The starting design is a nanobody that rests its CDR2 and CDR3 loops against a mostly helical face of a Tctex-type dynein light chain from Pythiaceae. Every structure and outcome here is computed, not measured.

Target: MPHNTKDFDFPLLKSDVTQIVQETVLSTLEGNAYDHKKVNDWTTTVAASCVDDLQKLSMNFKYIVTCFVRQRKGAGLELHSSSYWDEKTDGACIVSWENPTMSVVVSVYGIAITSSS

Starting binder: QVQLVESGGGLVQAGDSLRLACAASGITSSPVAMGWFRQAPGKEREYIARILWRLGLTYYADSVKGRYTISRDNAKNTAYLQMNSLKPEDTANYYCAASREMYNYKTESGYDYWGQGTQVTVSS

This is the structural model for those sequences.
Amino acid sequence: MPHNTKDFDFPLLKSDVTQIVQETVLSTLEGNAYDHKKVNDWTTTVAASCVDDLQKLSMNFKYIVTCFVRQRKGAGLELHSSSYWDEKTDGACIVSWENPTMSVVVSVYGIAITSSS
Amino acid sequence: QVQLVESGGGLVQAGDSLRLACAASGITSSPVAMGWFRQAPGKEREYIARILWRLGLTYYADSVKGRYTISRDNAKNTAYLQMNSLKPEDTANYYCAASREMYNYKTESGYDYWGQGTQVTVSS
């Protein structure tokens, strides 16, 4: 059966993607202070768990998830990304979270899977 | 007022299955998440499973993964916990919990409402 074009519109998933990211960050990081010995495991867990949940949400997209965790020490940070994609179907969802000792940015990029041949 | 009522507990033998239900009443909108915890005598309350209500995504503690399944009936505002291959170590008072906000659902502080508990006893 043909799919609705809305099924391949990543921006329409923004609220669902935000919920997935927020839950994963909270369940992995809340209650923890920054710990340089654990941060690699935390970023790995957040990114992998998000990808797993996203594919359950929709298999119509390829996903890239990045997770940045930094110590809150007052230094500035500026993050930027640029994309060349289909503005009608592809998109990004950026979610920030912080506690007293760390700042977290999770970026989810969704690229619609097109049937081409 | 919001009330959570667990049911389905009882005495069973090792290897048996049980299905617990948790019905929410007095709620005007669906919860954001529901979860199950258990507490054996003399021990801390232990996280078991949770479900993100709108999305239906489910998560489990390692101690029960593969044996327990959480599910929901959205129309009845009811969560279920199917418990298979029960062991004497699963003996505990089982509590359901619900949250209307986004929290860390692996912790007790992640839930706003709690049921009274239902006892599950697994004999060897």

Numbering is sequential along each chain, not by an antibody scheme. In CDR2, binder Arg50 and Arg54 form salt bridges with target Glu23 and Asp16, respectively. Binder Leu55 and Leu57 lean on target Ile20, and binder Tyr59 hydrogen-bonds to target Asp53. CDR3 lies along target Gln19, Glu23, Leu26 and Glu30. Each mutant is compared with the baseline, meaning the best design so far.

## Leu55Thr and Met102Leu

Binder Leu55 touches target Asp16, Gln19 and Ile20, while binder Met102 touches Gln19 and Glu23. Would Leu55Thr with Met102Leu make binding worse or better?

Result: Far worse, by prediction. No reliable bound arrangement emerges. Threonine offers less nonpolar surface and leucine is less flexible than methionine, so either swap could be responsible.

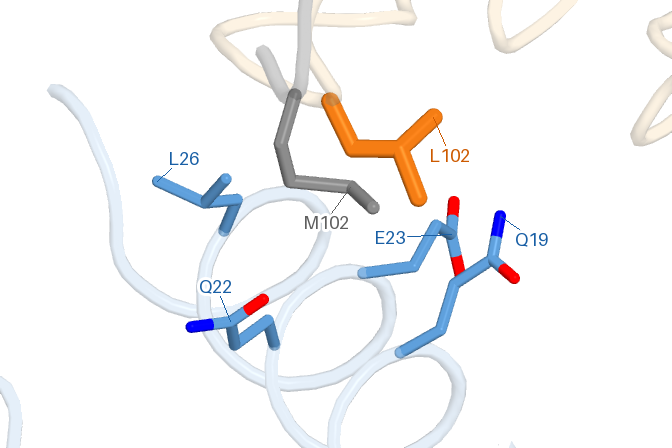
Met102Leu is overlaid on the earlier pose, with the old side chain gray, the new one orange, and target Gln19, Gln22, Glu23 and Leu26 blue. The close-ups each come from a single predicted structure, whose polar contacts are dashed; the text counts only contacts that most of the models share.

## Arg50Tyr and Leu57Pro

Binder Arg50 pairs with target Glu23, and binder Leu57 nestles against target Ile20, Asp53 and Lys56. Would ordering Arg50Tyr with Leu57Pro give us a better binder?

Result: No, a much worse one is predicted. The nanobody has no convincing placement. Tyrosine cannot supply the positive charge, and proline may distort the backbone.

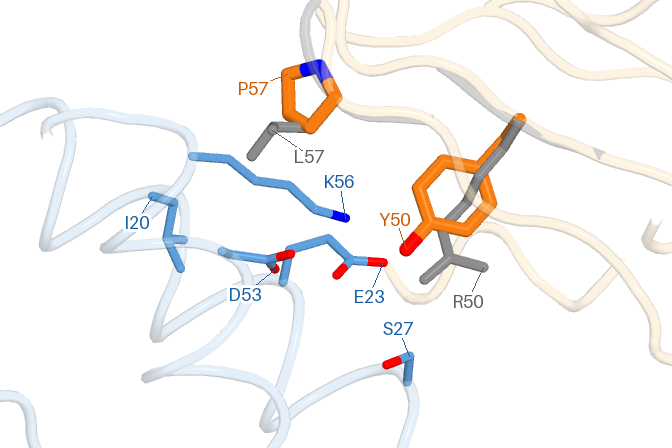
Arg50Tyr and Leu57Pro are overlaid on the earlier pose near target Ile20, Glu23, Asp53 and Lys56.

## Leu55Val and Tyr59Phe

Binder Leu55 covers target Asp16, Gln19 and Ile20, and binder Tyr59 hydrogen-bonds to target Asp53. How does Leu55Val with Tyr59Phe change affinity?

Result: Predicted affinity falls sharply. The new contacts are uncertain. Phenylalanine lacks the hydrogen-bonding hydroxyl, though valine's branching beside the backbone could also matter.

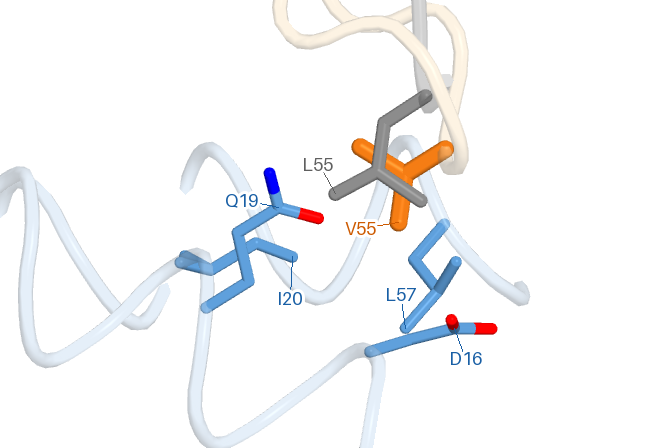
Leu55Val appears with target Asp16, Gln19, Ile20 and the target's own Leu57.

## Leu57Ile and Met102Pro

Binder Leu57 meets target Ile20, Asp53 and Lys56, and binder Met102 meets Gln19 and Glu23. Does Leu57Ile with Met102Pro hurt or help?

Result: It hurts modelled binding badly. No dependable pose is found. Proline may bend CDR3 unfavorably, but its effect cannot be separated here from isoleucine's.

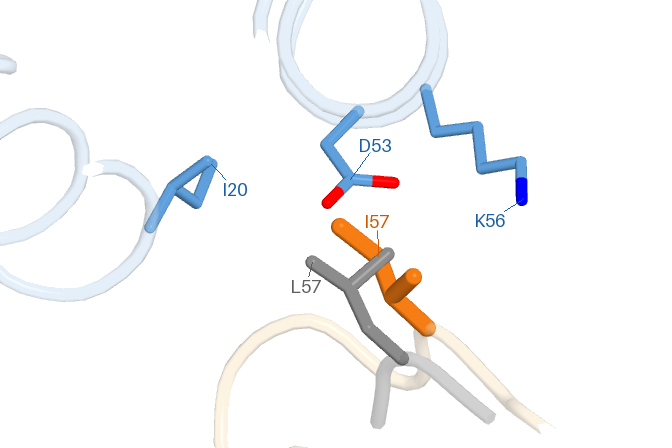
Leu57Ile is shown with target Ile20, Asp53 and Lys56.

## Arg50Leu and Tyr103Ser

Binder Arg50 bridges to target Glu23, whereas binder Tyr103 only grazes target Leu26. Could Arg50Leu with Tyr103Ser cost the binder some grip?

Result: Yes, the predicted grip loosens greatly. How the chains meet becomes unclear. Losing the salt bridge is the likelier cause, although neither swap is tested alone.

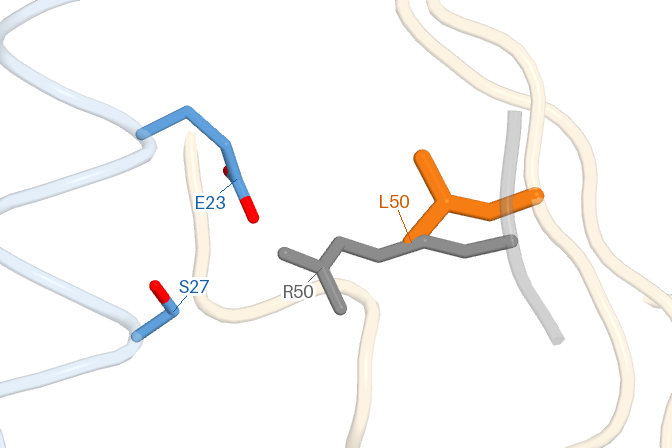
Arg50Leu is drawn beside target Glu23 and Ser27.

## Tyr59His and Met102Gln

Binder Tyr59 rests on and hydrogen-bonds to target Asp53, and binder Met102 lies over target Gln19 and Glu23. Would Tyr59His with Met102Gln make binding worse or better?

Result: Much worse in the computation. There is no trustworthy complex to inspect. Histidine may fall short of Asp53, and glutamine may fit differently from methionine.

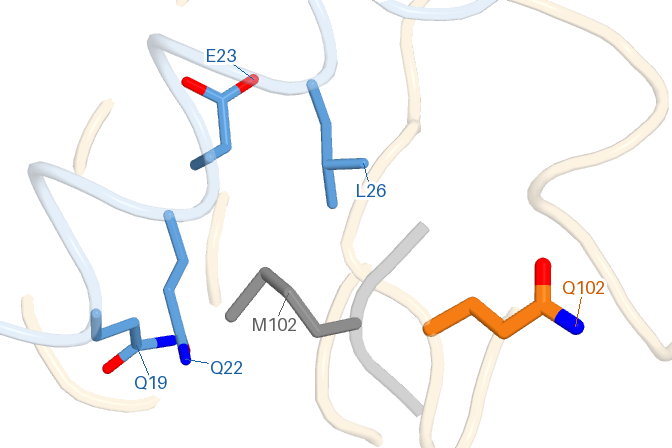
Met102Gln is superimposed on the earlier pose near target Gln19, Gln22, Glu23 and Leu26.

## Leu57Ile alone

Binder Leu57 still sits among target Ile20, Asp53 and Lys56. Would ordering just Leu57Ile give us a better binder?

Result: No, it is predicted to be worse. Isoleucine keeps Ile20 and Asp53 but loses Lys56. These side chains are isomers, so shape seems to matter: leucine branches farther out, which may provide the needed reach.

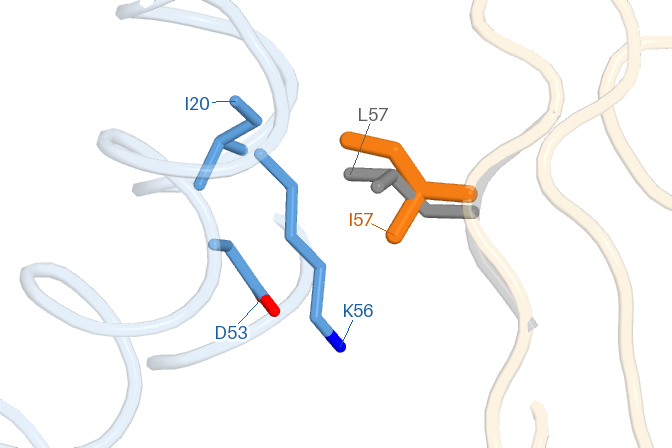
Leu57Ile sits among target Ile20, Asp53 and Lys56.

## Met102Thr and Tyr103Arg

Binder Met102 contacts target Gln19 and Glu23, and binder Tyr103 brushes target Leu26. How does Met102Thr with Tyr103Arg change affinity?

Result: Predicted affinity rises, and both swaps enter the baseline. Thr102 lies against target Gln22 and Glu23, while Arg103 only skims Glu23 and Leu26. Binder Leu52 loses target Glu23, and binder Arg54 and Leu55 lose target Gln19. The contacts alone do not explain the gain. A compact threonine or added positive charge near Glu23 might contribute.

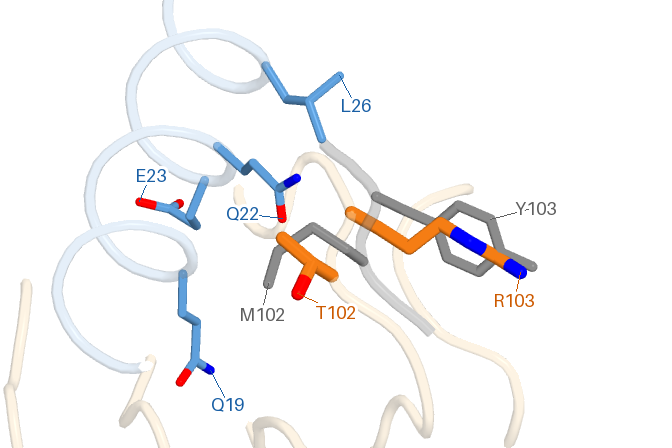
Met102Thr and Tyr103Arg appear with target Gln19, Gln22, Glu23 and Leu26.

## Tyr59Leu and Arg103Asn

Binder Tyr59 hydrogen-bonds to target Asp53, and binder Arg103 lightly meets target Glu23 and Leu26. Could Tyr59Leu with Arg103Asn cost some grip?

Result: Yes, the modelled grip is far weaker. The binder cannot be placed reliably. Leucine cannot make tyrosine's hydrogen bond, and asparagine removes a charge, so both are plausible causes.

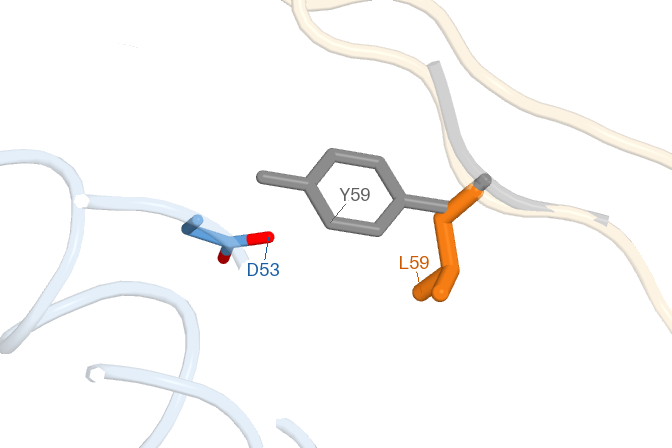
Tyr59Leu is overlaid on the earlier pose beside target Asp53.

## Leu55Ala

Binder Leu55 now touches target Asp16 and Ile20. Would trimming it with Leu55Ala make binding worse or better?

Result: Better, by prediction, and Ala55 joins the baseline. Alanine keeps only Asp16. Target Gln19 gains a hydrogen bond from the backbone of binder Val32 in CDR1, plus packing from binder Leu52 and Thr102. Meanwhile, binder Asn104 loses its hydrogen bond to the target Leu26 backbone, and binder Lys106 leaves target Ser27. The smaller side chain apparently lets the nanobody settle around Gln19.

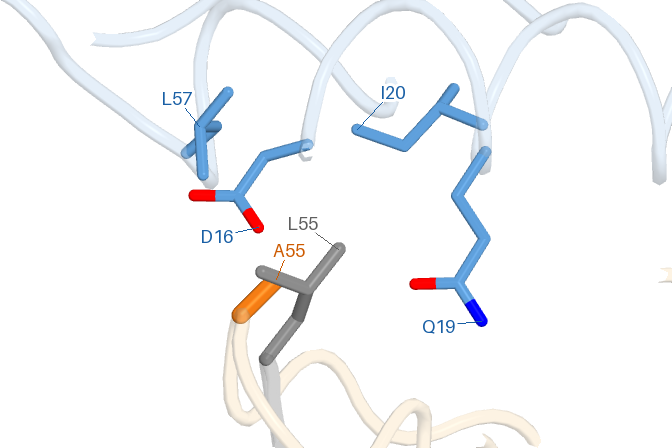
Leu55Ala is shown with target Asp16, Gln19, Ile20 and Leu57.

## Arg54Ser and Ser99Ala

Binder Arg54 presses against target Asp16 in a salt bridge, while binder Ser99 makes no lasting target contact. Would ordering Arg54Ser with Ser99Ala give us a better binder?

Result: Yes, a better one is predicted, and both swaps are carried forward. Ser54 hydrogen-bonds to Asp16. A short donor may suit this spot better than a long, flexible arginine, though Ala99 could instead help indirectly by shaping CDR3.

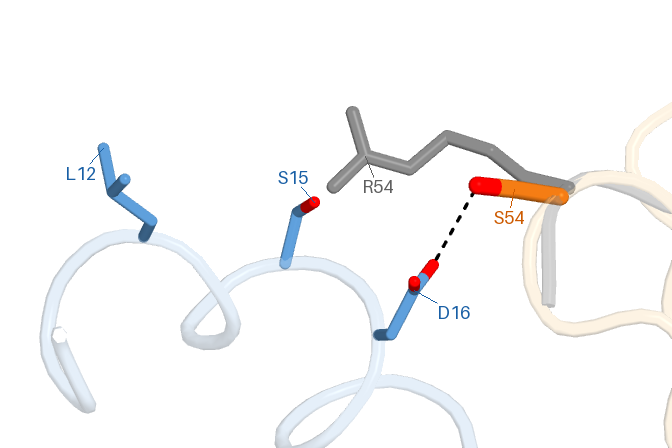
Arg54Ser appears near target Leu12, Ser15 and Asp16.

## Leu52Gly

Binder Leu52 leans on target Gln19. Does Leu52Gly hurt or help?

Result: It hurts predicted binding severely. No clear bound position remains. Glycine removes the side chain that meets Gln19 and probably loosens CDR2 as well.

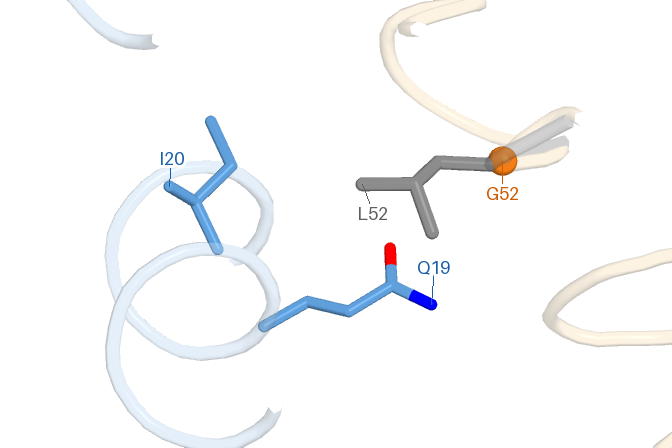
Leu52Gly is superimposed on the earlier pose beside target Gln19 and Ile20.

## Ala55Ile

Binder Ala55 touches only target Asp16. How does Ala55Ile change affinity?

Result: Computed affinity drops steeply. Isoleucine reaches target Asp16, Gln19 and Ile20, and binder Asn104 gains hydrogen bonds to target Glu30 and the Leu26 backbone. However, binder Ser54 loses its bond to Asp16, and target Gln19 loses packing from binder Thr102 and a hydrogen bond from binder Tyr105. Bulk at position 55 seems to prop the binder away from more valuable contacts.

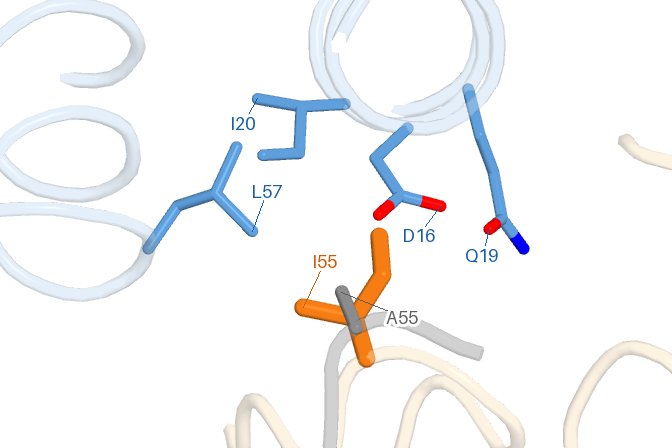
Ala55Ile is drawn with target Asp16, Gln19, Ile20 and Leu57.

## Arg50Lys and Ala55Leu

Binder Arg50 pairs with target Glu23, and binder Ala55 rests on target Asp16. Does Arg50Lys with Ala55Leu hurt or help?

Result: It is predicted to hurt greatly. The pose is too uncertain to assign contacts. Leucine restores the bulk whose removal helped earlier, and lysine, though positive, may not reproduce arginine's reach and geometry.

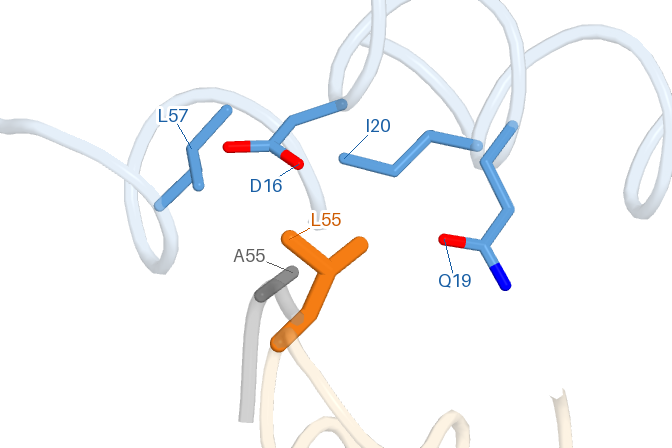
Ala55Leu appears beside target Asp16, Gln19, Ile20 and Leu57.

## Ser54Asn and Asn104Thr

Binder Ser54 hydrogen-bonds to target Asp16, and binder Asn104 lies against target Leu26 and Ser27. Could Ser54Asn with Asn104Thr cost some grip?

Result: Yes, the expected grip loosens a great deal. Asn54 keeps the hydrogen bond and adds packing against Asp16, while Thr104 retains only Ser27. Losing Leu26 may be the cost, or asparagine may crowd position 54.

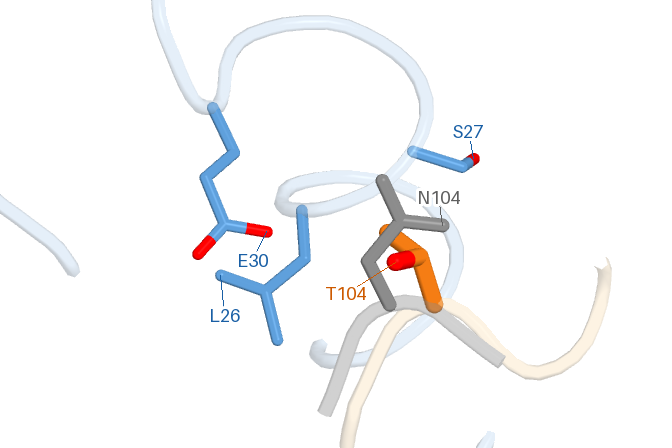
Asn104Thr is shown with target Leu26, Ser27 and Glu30.

## What this target wants

The best design carries Arg54Ser, Leu55Ala, Ser99Ala, Met102Thr and Tyr103Arg. It has a confidently modelled interface and is predicted to bind far better than the start.

Final binder: QVQLVESGGGLVQAGDSLRLACAASGITSSPVAMGWFRQAPGKEREYIARILWSAGLTYYADSVKGRYTISRDNAKNTAYLQMNSLKPEDTANYYCAAARETRNYKTESGYDYWGQGTQVTVSS

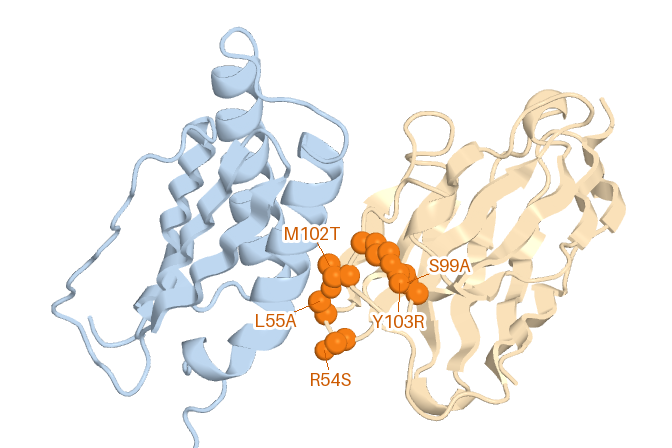
The final complex shows the target in pale blue and the binder in pale orange, with side chains changed from the start as orange spheres.

The predictions favor keeping binder Arg50 opposite target Glu23 and binder Tyr59, with its hydroxyl, opposite target Asp53. Every replacement of either fares far worse, though always alongside another swap. Single swaps support leucine at binder position 52, against target Gln19, and at 57, against target Ile20, Asp53 and Lys56.

Near target Asp16, the predictions favor small binder residues: alanine at 55 and, less certainly, a hydrogen-bonding serine at 54. This seems to let the binder's Val32 backbone, Thr102 and Tyr105 gather around target Gln19, while binder Asn104 covers target Leu26 and Ser27.

They argue against bulk at binder position 55, even when it adds contacts, and against glycine at 52 or isoleucine at 57. Proline at 57 or 102 also looks risky, although that evidence comes only from paired swaps.